Designing a minibinder against a blue light sensor protein

The target is the blue light sensor protein from Acinetobacter populi.

Target sequence: MKHRLLYVSKAQQAWQTLDPVLMDIISEAVAFNSENNITGVLYYGHGFFVQCLEGDKPVVEHLFYQKILKDPRHHHCEILYAEDIDTLLFDQWSMKFAPVNKNIKDFFEDYHLDEFNPYLLTENTTLPFIHVLAQEPHYEVDSRR

Starting binder: MSESERERRERRKETRRKIAIVINVLKQLEHNLEEIEEEIRENPEDEEKLAELEEEAREIKEATESDEEMLGELYDELQ

A model of the two together, with the target as the first chain:
């Protein structure tokens, strides 16, 4: 059974650029998700993490409850969406870096939300937001070359 | 292979992964900057919006410079 989970959290610091800690988080995610057939997206901006994960339900739940939720490099981790799904929105795992991703910014402006704050997402806006995350062009993080 | 050689191989593998991540981020920043520059051209009369967009462009350029420096440091680690 495939599962989709979206969570939000606050990074331990509001990094404006790539920081060694942020690089470690991303590098670890790339390695784990590749090995475990997890797709989705990790968005980081303005001190917030937002991640959508898709994959086998036991694997997604293990990743979230045993690794992500226990990670001291962020806090106030909250699930905004958790549903069993028939169809994947993401064909690979990717990372999106802010502060200035136009589609994300436009989403928040269209819903009249002050500045980027993913904790303001509600049950009516969360699924549309996941679709915005899925629509962005992305480049695979692939070290084979 | 000795334990020290194994540790060195693992570190180089992680460094290459980080290089790929930084390259990915730089491509995103370039794309985001292009979109912001287009939005500036589309909104020439909205002074408040233009001020926001120009600040965002500055942030992207600063992040780009910082990340390019990090990329160079990561390549040096592979030497």
């Amino acid at each position: 059974m495939k599962h989709r989970l979206l969570y939000v959290s606050k990074a331990q610091q509001a990094w404006q650029t790539l920081d060694p800690v942020l690089m470690d988080i991303i590098s670890e995610a790339v390695a784990f998700n590749s090995e475990n057939n997890i797709t989705g997206v990790l968005y980081y901006g303005h001190g917030f993490f937002v991640q959508c994960l898709e994959g086998d339900k036991p694997v997604v739940e293990h990743l979230f409850y045993q690794k992500i939720l226990k990670d001291p490099r962020h806090h106030h981790c909250e699930i905004l969406y958790a549903e069993d799904i028939d169809t994947l929105l993401f064909d690979q795992w990717s990372m999106k870096f802010a502060p200035v991703n136009k589609n994300i910014k436009d989403f928040f402006e269209d819903y009249h939300l002050d500045e980027f704050n993913p904790y303001l997402l509600t049950e009516n806006t969360t699924l549309p937001f996941i679709h915005v995350l899925a629509q962005e062009p992305h480049y695979e993080v692939d070290s084979r070359r | 292979m000795s334990e020290s050689e194994r540790e060195r191989r693992e570190r180089r593998k992680e460094t290459r992964r980080k290089i790929a991540i930084v390259i990915n981020v730089l491509k995103q920043l370039e794309h985001n900057l292009e979109e912001i520059e287009e939005e500036i051209r589309e909104n020439p009369e909205d002074e408040e919006k233009l001020a926001e967009l120009e600040e965002e462009a500055r942030e992207i350029k600063e992040a780009t410079e910082s990340d390019e420096e990090m990329l160079g440091e990561l390549y040096d680690e592979l030497q």

Every structure and outcome here is a computed prediction, with no measurements behind it.

1. We begin with E14Q/E35D/I60V. On the binder's first helix, E14 sits near the like-charged target D24, and E35 rests against target K102. On its second helix, I60 contacts target V100. Predicted binding is essentially unchanged, so the starting design remains the incumbent. Q14 has no stable partner, D35 still meets K102, and V60 only grazes target P99 and V100. Relief of charge repulsion may offset lost packing, or each mutation may simply matter little.

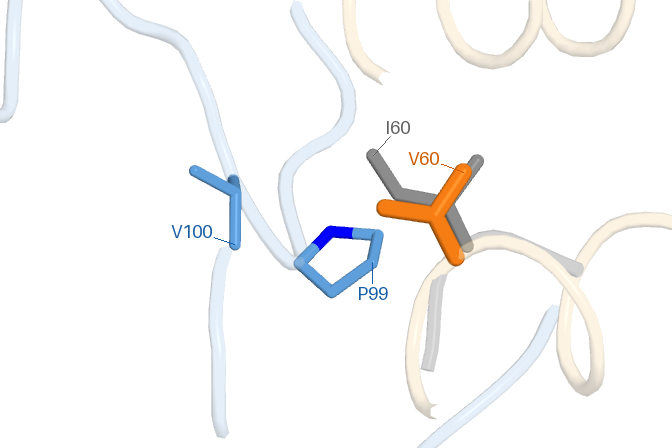
I60V beside target P99 and V100, with the old side chain in gray, the new one in orange and target residues in blue. The close-ups each come from a single predicted structure, whose polar contacts are dashed; only those that persist from model to model count as bonds in the text.

2. Next is L29R/N32I, in the first helix. Binder L29 lies against target F97, while N32 touches target V100 and hydrogen-bonds to its backbone. This variant is predicted to bind better and becomes the incumbent. R29 makes no lasting contact, and I32 settles against target N101. Elsewhere, binder I21 and N24 reach target M95 as V25 leaves it, and E35 bonds to the backbone of target K102. The benefit may come from a better seating of the whole helix, though we cannot credit either mutation alone.

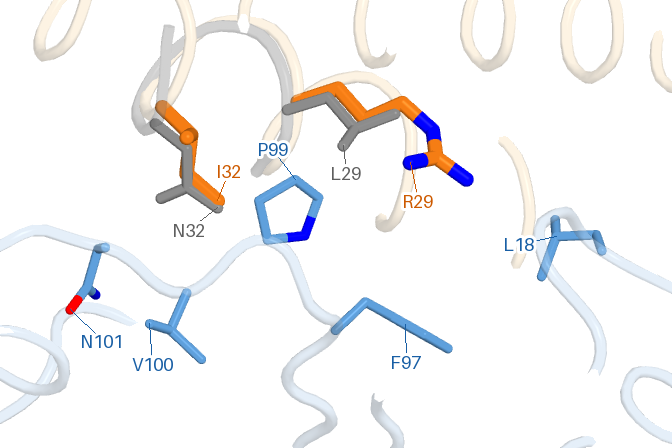
N32I and L29R, with target L18, F97, P99, V100 and N101.

3. R17S/N24Y/V25M changes three first-helix residues. Binder R17 hydrogen-bonds to target S27 and touches V30, A31 and S143. Binder N24 contacts target M95, Y139 and V141, bonding to the Y139 backbone, and V25 meets target L18 and F97. The variant ranks far lower, and we keep the incumbent. No reliable binding arrangement emerges, so there are no new contacts to interpret. Removing hydrogen bonds while adding bulk is a plausible cause.

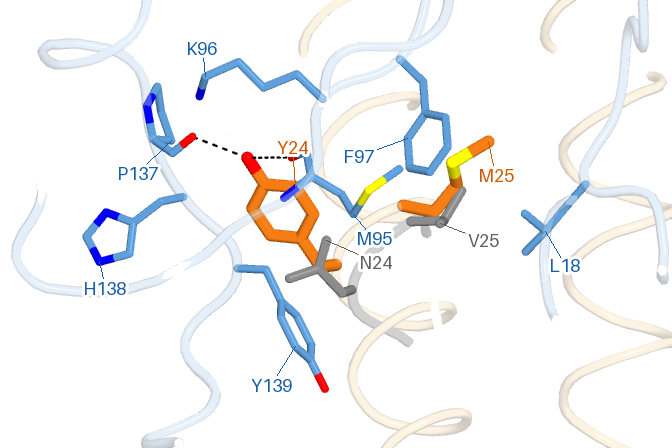
N24Y and V25M among target residues including L18, M95, F97 and Y139.

4. In E35L/D67N, we replace the glutamate bonded to the backbone of target K102 and a second-helix aspartate that leans on target L18. Predicted binding is reduced, and both mutations are dropped. L35 finds no regular partner, N67 scarcely reaches L18, and binder V25 loses L18 as well. A leucine side chain cannot hydrogen-bond, which may explain part of the loss, but so may the looser fit around L18.

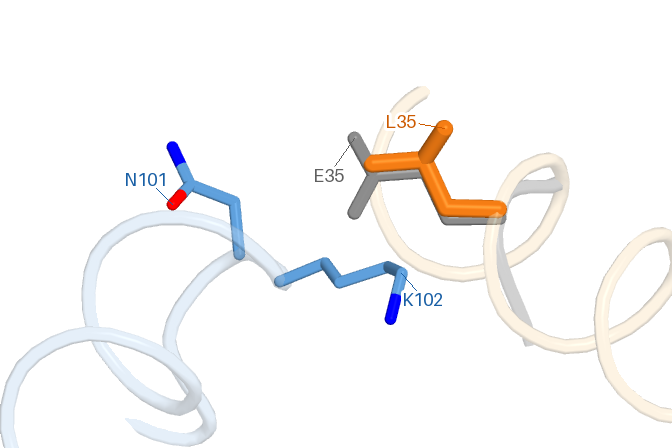
E35L, with target N101 and K102.

5. H31K replaces a first-helix histidine that only brushes target Y139. The variant ranks about the same, so H31 stays. The lysine lies along Y139, and binder Q28 gains a hydrogen bond to the backbone of target F97. These added contacts bring no evident advantage, and the structure does not tell us why.

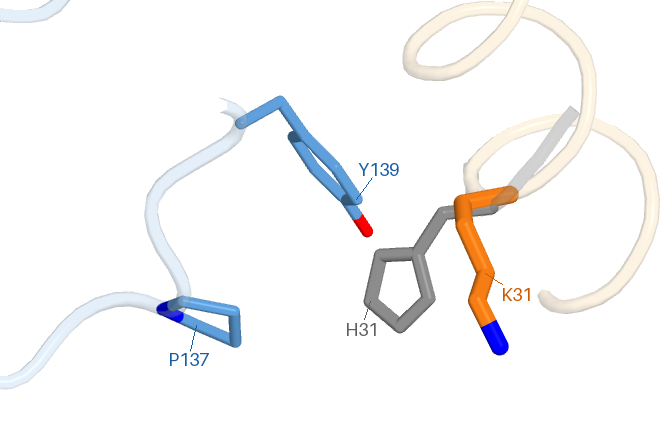
H31K, with target P137 and Y139.

6. E14D shortens the binder's acidic side chain near target D24. The predicted effect is positive, and this becomes our incumbent. D14 is still close to that negative charge, but it now hydrogen-bonds to target S27. The likely explanation is geometry: with one less methylene, the carboxylate is well placed to accept a bond from the serine hydroxyl.

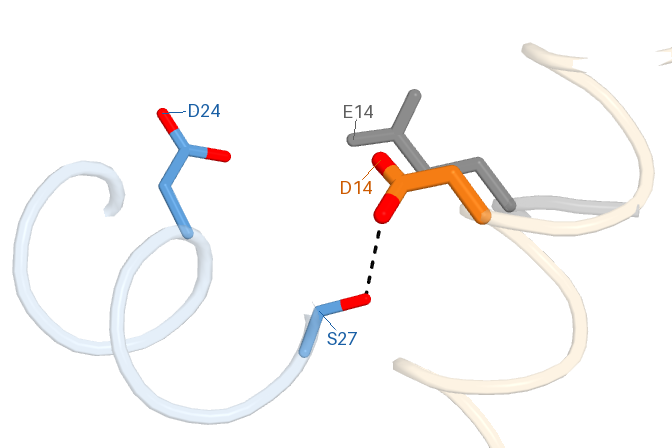
E14D, with target D24 and S27.

7. A63Y/M70F puts two aromatic rings on the second helix. Binder A63 has no consistent target contact, while M70 touches target L18 and M23. Predicted binding is about the same, and the incumbent stands. Y63 reaches target T17 and P99, and F70 adds target P20 to the methionine's partners. Target L18 also trades binder V25 for V22. The rings may be rearranging the packing without improving its overall fit.

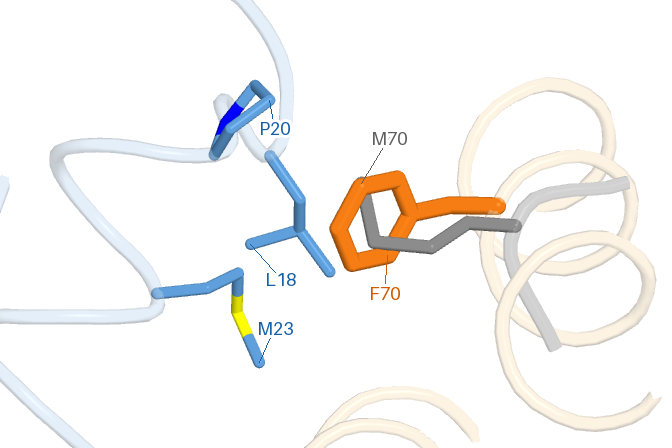
M70F, with target L18, P20 and M23.

8. Now consider R17Y/E35Q. Binder R17 hydrogen-bonds to both the side chain and backbone of target S27 and lies across V30, A31 and S143. Binder E35 bonds to the backbone of target K102. This variant is predicted to bind far worse and is set aside. Y17 retains the packing but neither bond to S27, while Q35 merely skims target N101. The lost hydrogen bonds probably matter, although we cannot divide the cost between the two sites.

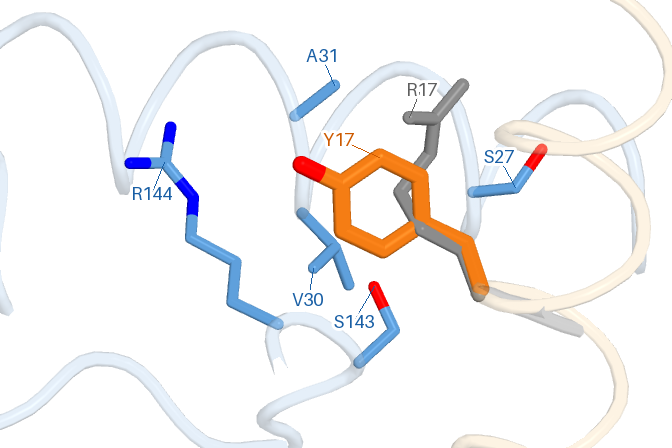
R17Y, with target S27, V30, A31, S143 and R144.

9. E59Q removes a negative charge from a second-helix position with no stable target contact. The predicted effect is neutral, and we keep the incumbent. Q59 does not engage the target either, which probably explains why acid and amide serve about equally here.

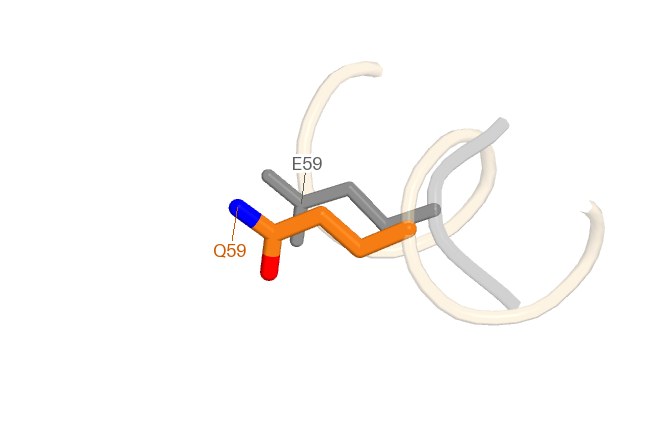
E59Q, with no target residue near enough to be drawn.

10. R16L/E56R/M70F spans both helices. Binder R16 grazes target S143, E56 forms a salt bridge with target K105, and M70 contacts target L18 and M23. The variant ranks level with the incumbent and is not adopted. L16 has no steady partner. R56 loses the salt bridge but rests against K105 and bonds to the backbone of target V100, while binder E39 gains a salt bridge with target K102. F70 adds target D19 and P20. The new interactions may compensate for the lost charge pair.

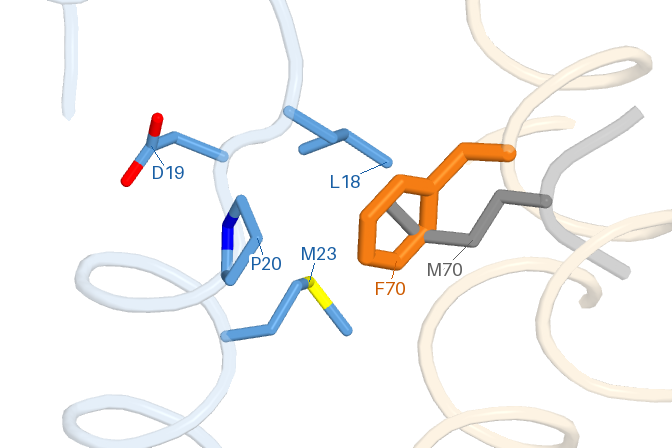
M70F, with target L18, D19, P20 and M23.

11. Q28M replaces a first-helix glutamine that hydrogen-bonds to the backbone of target M95 and touches Y139. Predicted binding is sharply reduced, so Q28 stays. M28 contacts target A98 and Y139, but the binder shifts. Its I21 and N24 both lose target M95, while other contacts appear, including I21 with target F97. Methionine is similar in size to glutamine but lacks the amide, suggesting that the bond to this target strand holds the helix in register.

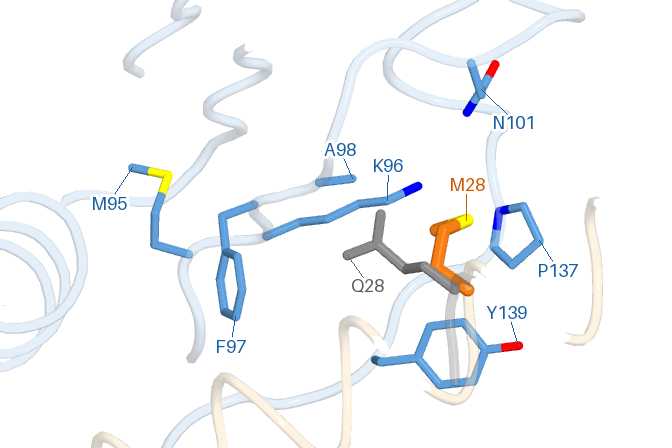
Q28M among target residues including M95, F97, A98 and Y139.

12. R16W/R17Y exchanges neighboring binder arginines for aromatics. R16 lightly touches target S143, whereas R17 bonds to target S27 and contacts V30, A31 and S143. The predicted effect is strongly negative, and neither mutation is kept. W16 makes no lasting contact, and Y17 retains only V30. Both variants containing R17Y lose its bonds to S27 and fall far behind, which points to that mutation, although neither isolates it.

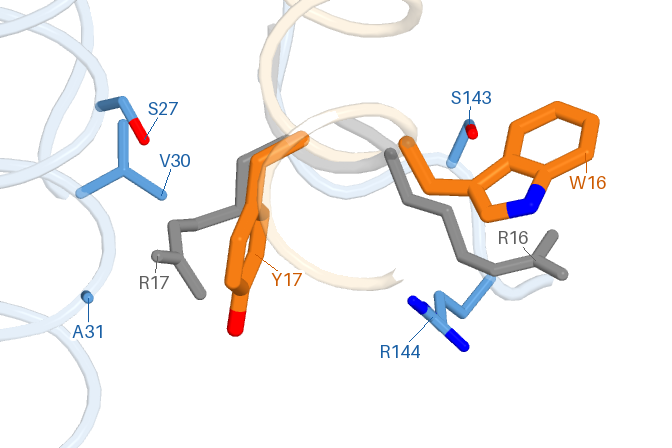
R17Y and R16W, with target S27, V30, A31, S143 and R144.

13. Here we take A63Y alone, enlarging the second-helix alanine that has no regular target partner. Predicted binding is effectively unchanged, leaving the incumbent in place. Y63 lies against target Q16, T17 and P99, and binder M70 picks up target D19. Simply covering more of these loops appears to add little.

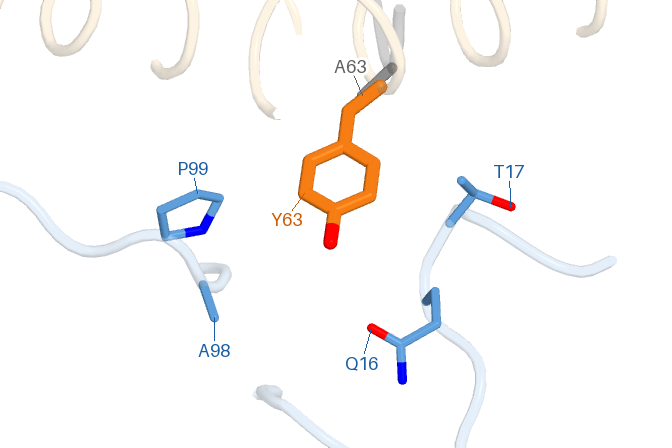
A63Y, with target Q16, T17, A98 and P99.

14. M70F alone replaces the binder methionine resting on target L18 and M23. It ranks about even with the incumbent and is not carried forward. F70 now contacts only M23, while binder V22 gains target L18. The ring has different partners in each variant that contains it, suggesting that this patch offers it no well-defined pocket.

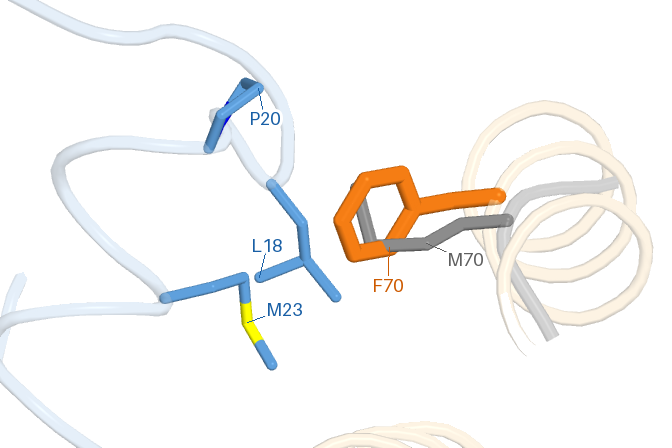
M70F beside target L18, P20 and M23.

15. K18V/I32Y returns us to the first helix. Binder K18 forms a salt bridge with target D24 and lies against M23 and S27, while I32 touches target N101. The variant is predicted to bind much worse, and the incumbent holds. Y32 spreads across target V100, N101 and K102, but V18 keeps only S27, and binder D14 and R17 each lose a hydrogen bond to that serine. Disruption of this polar cluster is a likely cause, though the bulky tyrosine could contribute.

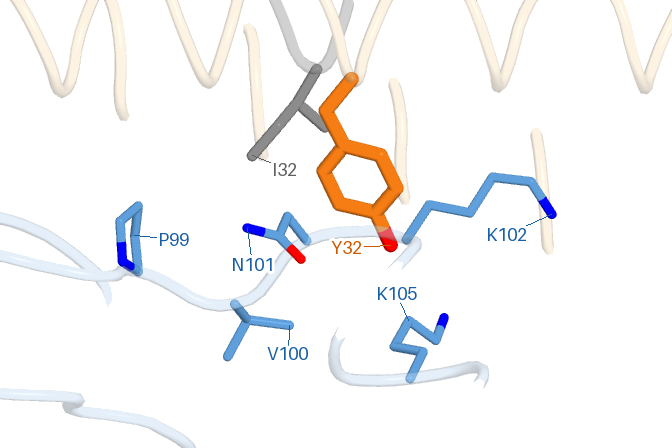
I32Y, with target P99, V100, N101, K102 and K105.

16. V22A/E59Q/A63Y trims a first-helix valine that touches target M23 and changes two second-helix residues without stable contacts. Predicted binding is improved, giving us a new incumbent. A22 only brushes target L18 and M23, and Q59 remains unengaged. Y63 contacts target Q16, T17 and P99, now with a hydrogen bond to Q16. Binder S66 bonds to target T17, D67 bonds to the backbone of target L18, and I32 gains target V100, although M70 loses target M23. Since E59Q and A63Y are each neutral alone, the smaller residue at 22 may let the second helix settle against the loop. V22A is never tested alone, however, so the gain belongs to the combination.

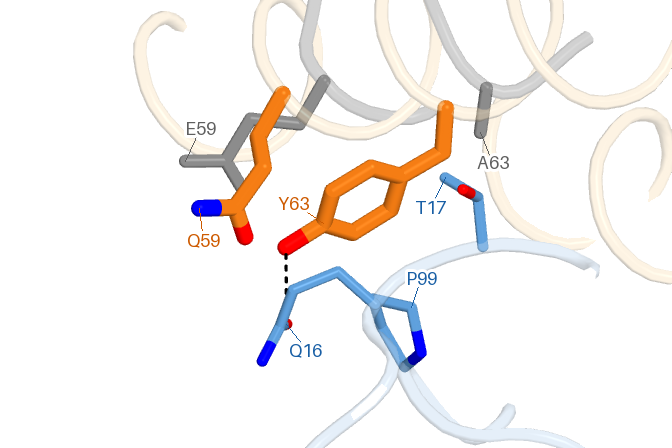
A63Y and E59Q, with target Q16, T17 and P99.

That variant is the best overall. It carries E14D/V22A/L29R/N32I/E59Q/A63Y and is predicted to bind far better than the starting design, with a confidently modelled interface.

Final binder: MSESERERRERRKDTRRKIAIAINVLKQREHILEEIEEEIRENPEDEEKLAELEEEARQIKEYTESDEEMLGELYDELQ

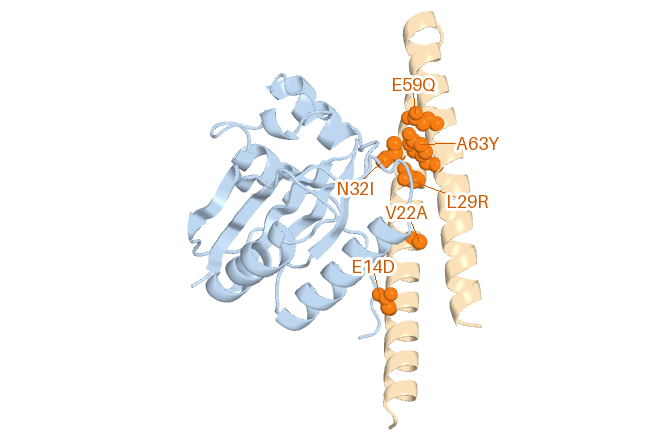
The whole final complex, with the target in pale blue, the binder in pale orange and side chains that differ from the start as orange spheres.

So what does this target want from a binder? The predictions favor a first helix that combines precisely placed polar groups with a hydrophobic center. Facing target D24 and S27, that means a short acid at binder position 14, arginine at 17 and lysine at 18. In the center, binder I21 and V25 cover the nonpolar surface around target L18, M23, M95 and F97. The amides of binder N24 and Q28 bond to the target backbone, with the clearest evidence for Q28. Farther along, the favored design has isoleucine at 32, introduced together with R29, and a glutamate at 35 that reaches the backbone of target K102.

On the second helix, the predictions favor hydrogen-bonding side chains at 63, 66 and 67 against the target loop from Q16 to L18, in combination with a small residue at binder position 22. Binder positions 31, 59 and 70 tolerate the substitutions tried. The predictions argue against a nonpolar replacement for Q28 and, less directly, against tyrosine at 17, added bulk at 24 and 25, or giving up the polar contacts of K18 and E35. Extra aromatic contact alone brings no predicted gain, and the favored designs preserve the hydrogen bonds to target S27 and the M95 backbone.